The target is an OsmC-like protein from Dacrymycetaceae, possibly one domain of it: MVPPKELGGKGDGHNPEQLFAIGYAACFLGAFRLAAARSHVKLPDTTTVESHVGLGPYGPGFAIAVELNVTVPGKESEKEVVEAAAHTAHNEICPYSNATRGNVDVKLNVKFA
The starting minibinder, 74 residues long and the first template: SSLEAIVILPNDGDDMSEEEFEELVEAAAELLEAMGYDVEIEDLDDDDDDDVTTARLTPTRDGDTQTVILILPG

Here is the predicted structure of the unmutated complex.
Amino acid sequence: MVPPKELGGKGDGHNPEQLFAIGYAACFLGAFRLAAARSHVKLPDTTTVESHVGLGPYGPGFAIAVELNVTVPGKESEKEVVEAAAHTAHNEICPYSNATRGNVDVKLNVKFA
Amino acid sequence: SSLEAIVILPNDGDDMSEEEFEELVEAAAELLEAMGYDVEIEDLDDDDDDDVTTARLTPTRDGDTQTVILILPG
Repeated sequence: MVPPKELGGKGDGHNPEQLFAIGYAACFLGAFRLAAARSHVKLPDTTTVESHVGLGPYGPGFAIAVELNVTVPGKESEKEVVEAAAHTAHNEICPYSNATRGNVDVKLNVKFA
Repeated sequence: SSLEAIVILPNDGDDMSEEEFEELVEAAAELLEAMGYDVEIEDLDDDDDDDVTTARLTPTRDGDTQTVILILPG
């Protein structure tokens, strides 16, 4: 583990929370595609999952918080099924969501603009 | 065209140099490969904003391809 820049380290190491954000976004998108397919809905190629991961104090240590912003353009007519698929991905399928449940604050937002 | 996973990195001060960003991109590819993806890396700037550094990774698994976009704001 490379020490943080502020503590005299060089800041040359990777940021573990950023790798968490990258893995979560990619894996959630895969889980979302699977959940949608199980409901017979094909997600548009323009679908995006944007992840934001923050780090902050938690008791004597630190915790992460996650926001997943999902955009599914042009699927307004299937809004309820698509939203259900996103929540199924979050509640049942995504390994990151399964690992964070009950301890990490994860916010899932879905829009159809 | 493929589904896109987007990660916007923090821009509160000088948290990450371009050199550190390149190291993060390589680490992200290794992470995705460990998850079973076959990953290609393309290190491109977005034409919409010259102050922004972007990298594009194209993980493929089981015939499914997505695009992972990492954005380092200026």
Every structure and every binding outcome described here is computed; none has been measured.

The first variant carries the mutations P10S and L31E. It is much less likely to bind, by the model, and the template stays as it is. In the template, the binder's Pro10 sits in a loop against the target's Gln18, while Leu31, on the binder's first helix, rests on the target's Leu19. Neither new side chain is placed with confidence. A likely reason is that Glu31 sets a charge against a greasy leucine, but P10S changes too, and the two effects can't be separated.

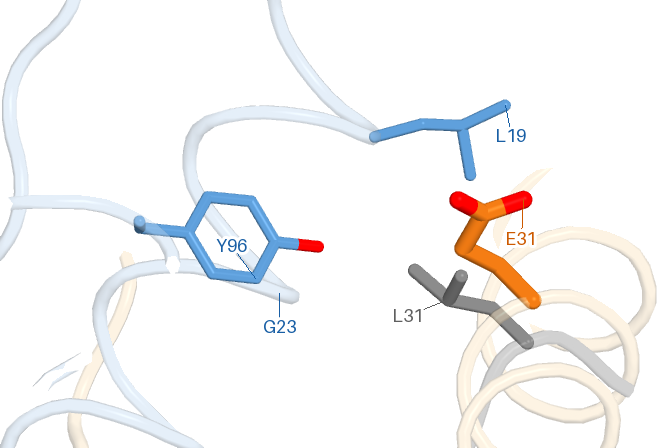
L31E on the binder, with the old side chain in gray, the new one in orange and the target's Leu19, Gly23 and Tyr96 in blue. Dashes in these pictures mark polar contacts in a single prediction; the description keeps to bonds found in a majority of the models.

The next variant combines M35R and L70N. The pair is predicted to destabilize the complex strongly, so neither mutation is kept. The binder's Met35, on the first helix, lies against the target's Cys27 and Tyr96; Leu70, on the fourth strand, covers the target's Ile22. The model gives no reliable position for either replacement. Both swap a nonpolar side chain for a polar or charged one, which probably suits these neighbors poorly.

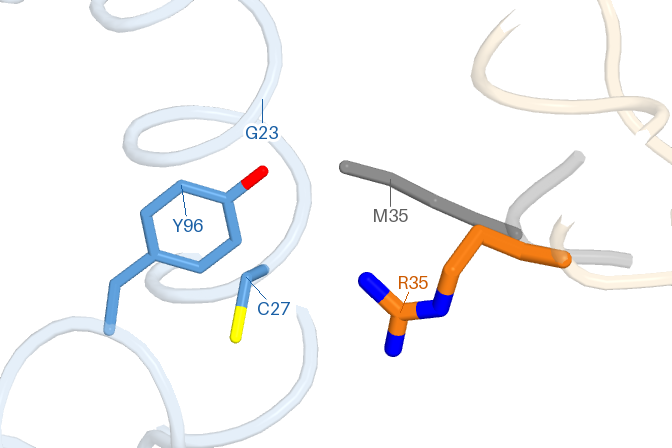
M35R on the binder, beside the target's Gly23, Cys27 and Tyr96.

L3A and M35K come together in the third variant. By the model it is far less likely to bind than the template, which is retained. Leu3, in a loop near the binder's start, touches the target's Leu29, Arg33, Leu43 and Asp45, and Met35 again contacts Cys27 and Tyr96. The new contacts can't be read with any confidence. Lysine, like arginine before it, brings a positive charge to position 35, a plausible cause of trouble, though the share owed to L3A is unknown.

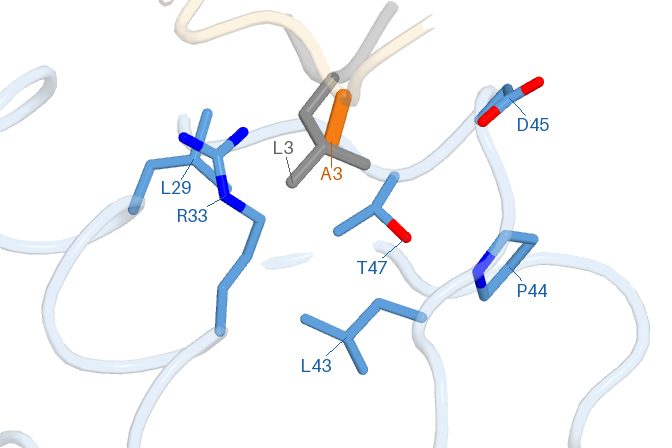
L3A on the binder, facing the target's Leu29, Arg33, Leu43, Pro44, Asp45 and Thr47.

The fourth variant has the mutations E4Q and I8T. It is predicted to stabilize the complex, a plain gain, and becomes the new template. Residue 4, on the binder's first strand, keeps its backbone hydrogen bonds with the target's Thr47 and Val49, so E4Q removes a negative charge without disturbing the strand pairing. On the same strand, Ile8 only grazes the target's Glu50, Ser51 and His52, whereas Thr8 hydrogen-bonds to Glu50. That new bond may help, since threonine's side chain is polar and isoleucine's is not, but the mutations aren't tested apart.

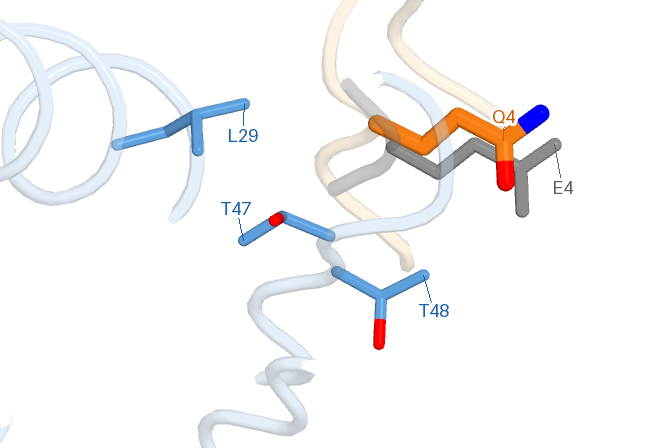
E4Q on the binder, next to the target's Leu29, Thr47 and Thr48.

L9F and D15E make up the fifth variant. The complex is predicted to be heavily destabilized, and the template is unchanged. Leu9, in a binder loop, sits on the target's Gln18; Asp15, in another stretch of loop, has only slight contact with the target's Lys10. Neither replacement settles into a trustworthy position. D15E preserves the charge, so the added bulk of Phe9 is the likelier problem, though this is only an inference.

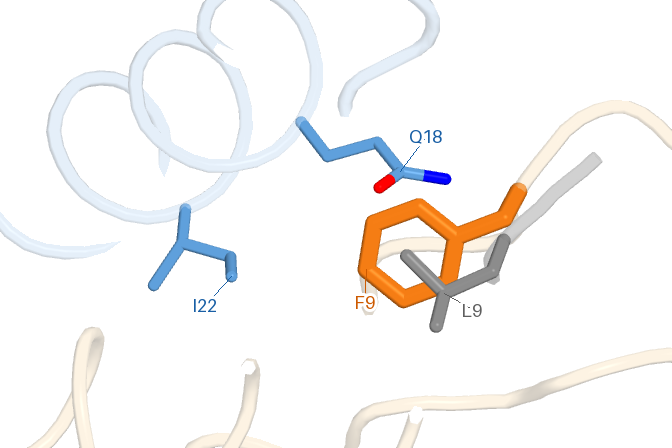
L9F on the binder, with the target's Gln18 and Ile22.

In the sixth variant the mutations are L3P and Q66M. This one is more likely to bind, by the model, and both changes carry forward. Pro3 keeps the binder's loop against the target's Leu29, Arg33 and Asp45, trading Leu43 for Thr47. Gln66, in a loop, uses its side chain to hydrogen-bond to the backbone of the target's Ala26; Met66 gives up that bond but still covers Ala26 and Leu29. The binder's unmutated Asp64 also loses its salt bridge with the target's Arg33. The gain comes despite these losses, perhaps because methionine is a better nonpolar match for Ala26 and Leu29.

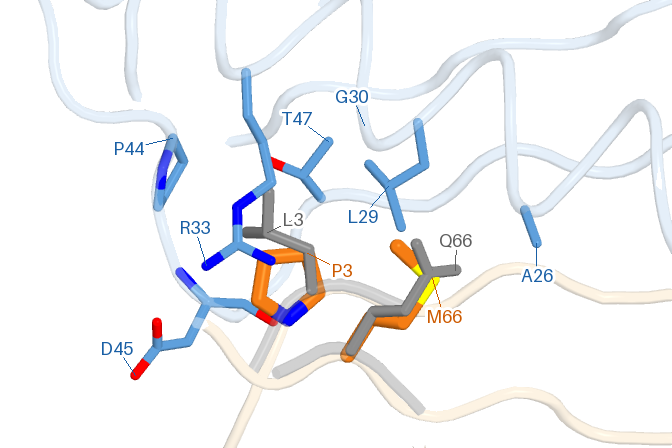
L3P and Q66M on the binder, with the target's Ala26, Leu29, Gly30, Arg33, Pro44, Asp45 and Thr47.

The seventh variant brings in S1R and L24E. It is predicted to destabilize the complex by a wide margin, and the template stands. Ser1, at the binder's start, hydrogen-bonds to the target's Asp45; Arg1 merely brushes it, despite the opposite charge. Leu24, on the first helix, fits against the target's Gln18, Leu19 and Ile22, but Glu24 has only weak contact there. Pro3 of the binder also loses its hold on Asp45. A charge facing Leu19 and Ile22 is a probable contributor.

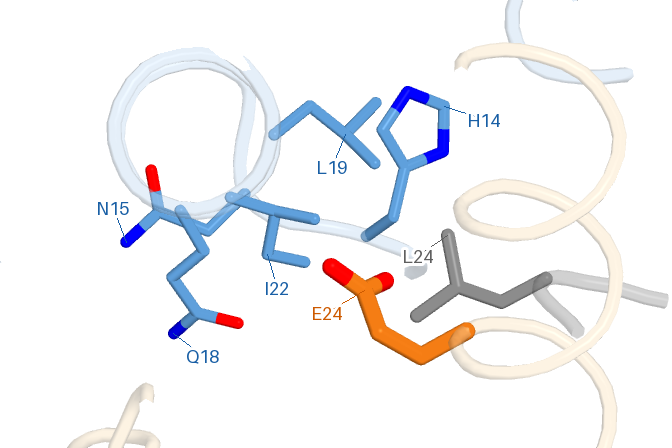
L24E on the binder, near the target's His14, Asn15, Gln18, Leu19 and Ile22.

L31W and D64Y are the mutations in the eighth variant. By the model, binding becomes much less likely, and neither is adopted. Leu31 in the current template has light contact with the target's Leu19, Gly23 and Tyr96, while Trp31 hydrogen-bonds to Tyr96. Asp64, in a binder loop, only skims the target's Arg33, and Tyr64 presses against it more fully. Both positions gain contact, so the contacts don't explain the poor result.

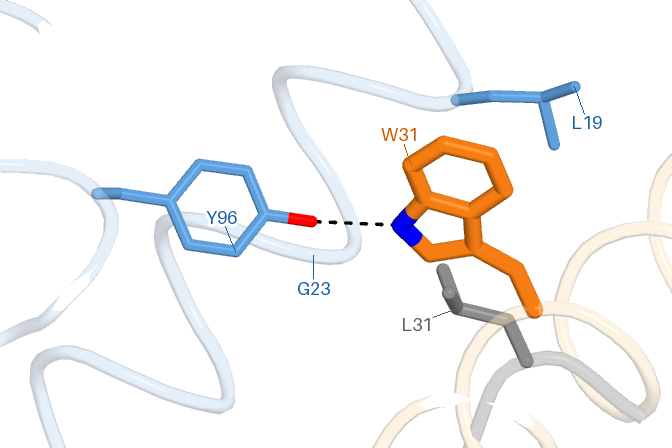
L31W on the binder, beside the target's Leu19, Gly23 and Tyr96.

The ninth variant pairs Q4F with P10E. The outcome is a large predicted loss of stability, and the template is kept. Gln4 pairs through its backbone with the target's Thr47 and Val49, and Pro10 touches the target's Gln18. Neither new residue has a dependable placement, so whether the strand pairing survives can't be told. Phe4 is bulkier and nonpolar where glutamine is polar, which may matter, but P10E could be equally responsible.

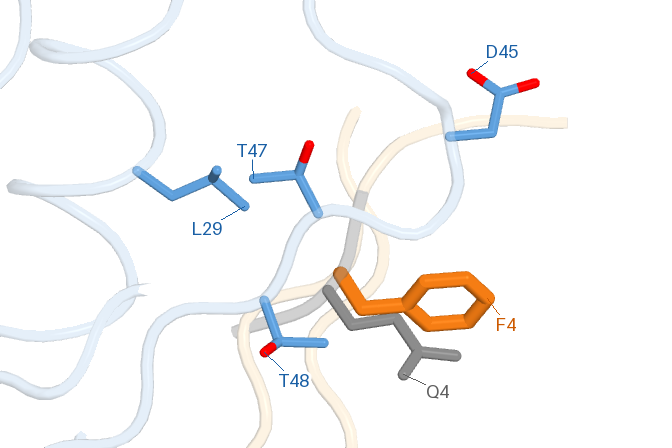
Q4F on the binder, with the target's Leu29, Asp45, Thr47 and Thr48.

D64G and M66V define the tenth variant. It is far less likely to bind, by the model, and is set aside. Asp64 has slight contact with the target's Arg33, and Met66 covers the target's Ala26 and Leu29. The model is unsure where either replacement goes. Valine is nonpolar like methionine but shorter, so it may reach Ala26 and Leu29 less well; glycine has no side chain to offer Arg33.

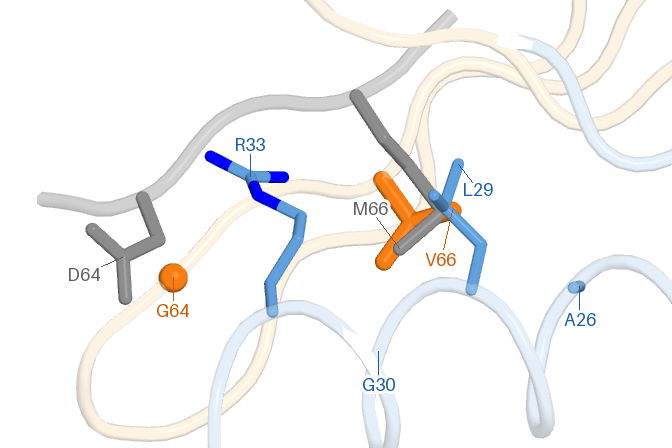
M66V and D64G on the binder, facing the target's Ala26, Leu29, Gly30 and Arg33.

Next come S2T and A5N in a single variant. They are predicted to destabilize the complex greatly, and the template remains. Ser2, in the loop leading into the binder's first strand, barely reaches the target's Asp45. Ala5, on that strand, sits against the target's Ala25. No clear position emerges for either new side chain. Asparagine is both larger and more polar than alanine, and a small neighbor such as Ala25 may leave it little room.

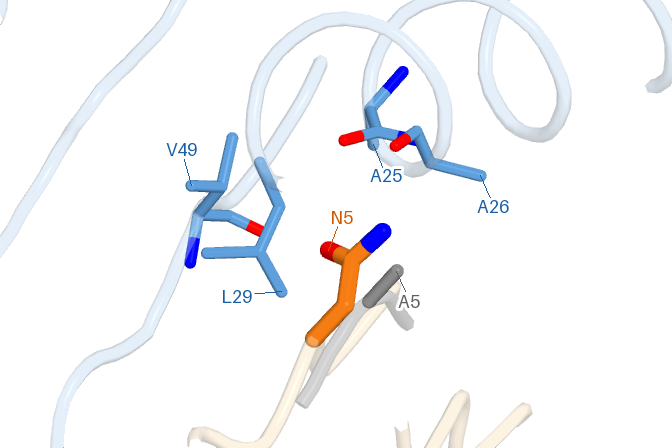
A5N on the binder, next to the target's Ala25, Ala26, Leu29 and Val49.

The twelfth variant holds A5L and D12L. Binding is again much less likely by the model, and the template doesn't change. Ala5 meets the target's Ala25 as before, and Asp12, in a binder loop, has faint contact with the target's Gly9. The predicted placement of both leucines is too uncertain to interpret. Leu5 is nonpolar, so polarity can't be the objection at this position; size remains a possible one.

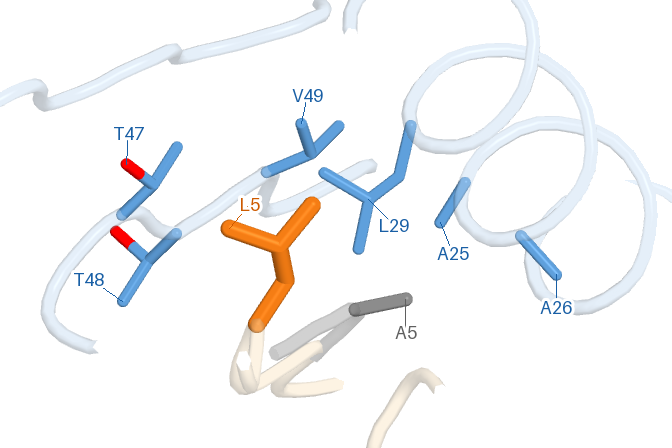
A5L on the binder, laid onto the earlier design's pose, with the target's Ala25, Ala26, Leu29, Thr47, Thr48 and Val49.

A5T and A28V are combined in the variant after that. The model predicts severe destabilization, and neither mutation is retained. Ala5 contacts the target's Ala25; Ala28, on the binder's first helix, contacts the target's Ile22. The new contacts are unresolved. Both replacements are larger than alanine, so crowding is a reasonable guess at either site.

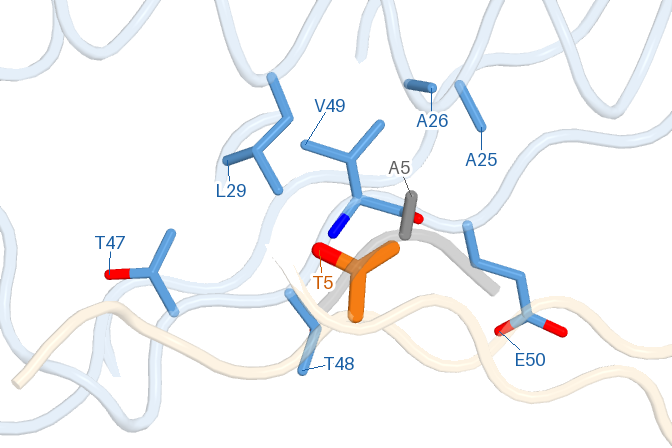
A5T on the binder, laid onto the earlier design's pose, near the target's Ala25, Ala26, Leu29, Thr47, Thr48, Val49 and Glu50.

The following variant contains D12E and L70G. It is much less likely to bind, by the model, and the template holds. Asp12 scarcely contacts the target's Gly9, and glutamate keeps its charge. Leu70 covers the target's Ile22, whereas glycine has no side chain with which to do so. That loss of nonpolar cover is the more likely cause, although neither replacement is confidently placed.

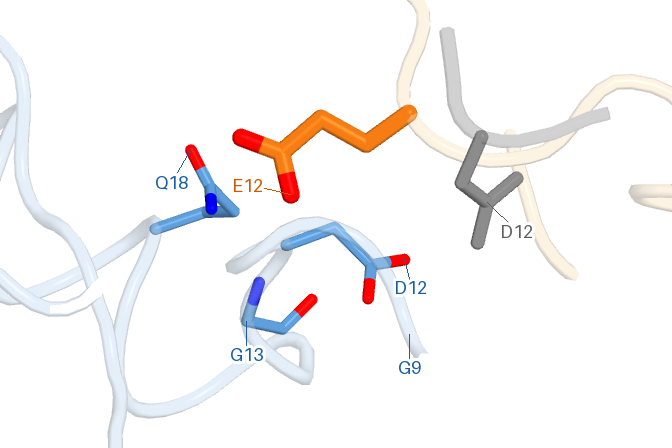
D12E on the binder, laid onto the earlier design's pose, with the target's Gly9, Asp12, Gly13 and Gln18.

D64E and L70I form the fifteenth variant. It is predicted to stabilize the complex, a plain improvement, and becomes the template. Glu64 keeps the negative charge and the same slight contact with the target's Arg33. Ile70 still rests on the target's Ile22, as Leu70 does. Both swaps conserve the chemistry, which fits their being tolerated, but the contacts don't show where the gain comes from.

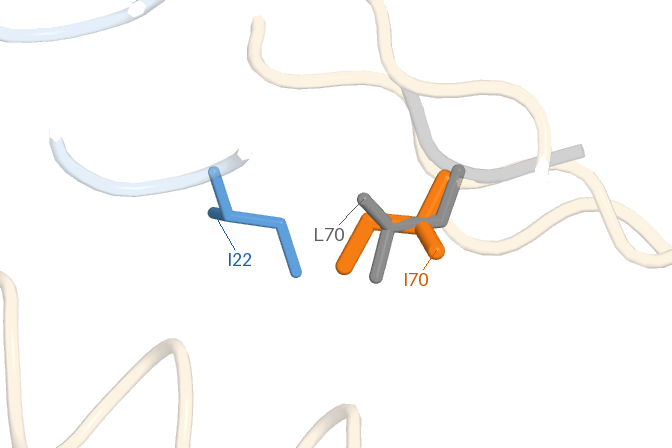
L70I on the binder, against the target's Ile22.

The sixteenth variant introduces E23P and A27F. The complex is predicted to be far less stable, and the template is left alone. Glu23, on the binder's first helix, sits against the target's His14, and Pro23 keeps no steady contact with the target. Phe27 stays on the target's Leu19, as Ala27 does. Proline generally fits poorly within a helix, so E23P may disturb the helix itself, though A27F isn't cleared of blame.

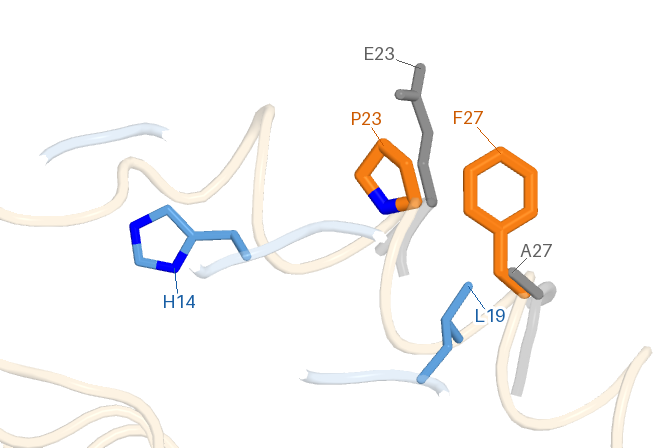
A27F and E23P on the binder, beside the target's His14 and Leu19.

The best design overall is the template from the D64E and L70I variant, which is predicted to be far better than the start and carries L3P, E4Q, I8T, D64E, Q66M and L70I: SSPQAIVTLPNDGDDMSEEEFEELVEAAAELLEAMGYDVEIEDLDDDDDDDVTTARLTPTRDGETMTVIIILPG

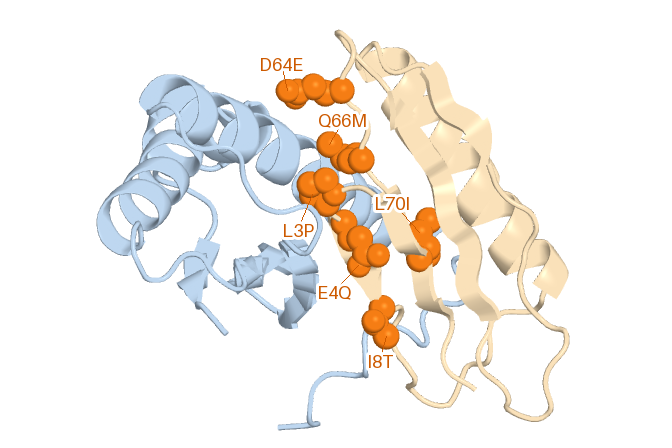
The whole final complex, with the target in pale blue, the binder in pale orange and the side chains that differ from the start as orange spheres.

The predictions favor a binder that pairs its first strand with the target's Thr47, Val49 and Ser51 through the backbone, and lays nonpolar side chains over the target's helices. Every variant changes two residues, so each lesson about a single position is tentative.

On the binder's first helix, Leu24 and Met35 serve best as nonpolar residues facing Leu19 and Ile22, and Cys27 and Tyr96; the charged replacements tried there all fare badly. Position 31 takes neither glutamate nor tryptophan. Position 70 wants a branched nonpolar side chain over Ile22: leucine and isoleucine serve, while asparagine and glycine appear in failures. Position 66 favors the long, nonpolar methionine over Ala26 and Leu29, and valine does not replace it in the one variant that tries.

Position 5 is best left as alanine against Ala25, since asparagine, leucine and threonine all appear in much worse variants, each with a different partner. Proline suits position 3, and Pro10 is best kept, as serine and glutamate both come with large losses. At position 4, glutamine is favored and phenylalanine is not. Near Arg33, an acidic residue at position 64 is the safer choice, even with slight contact. Above all, the predictions advise against charges facing the greasy helix surface, extra bulk at the small alanine sites, and proline within the helix. More contact alone is no guarantee, as L31W with D64Y shows.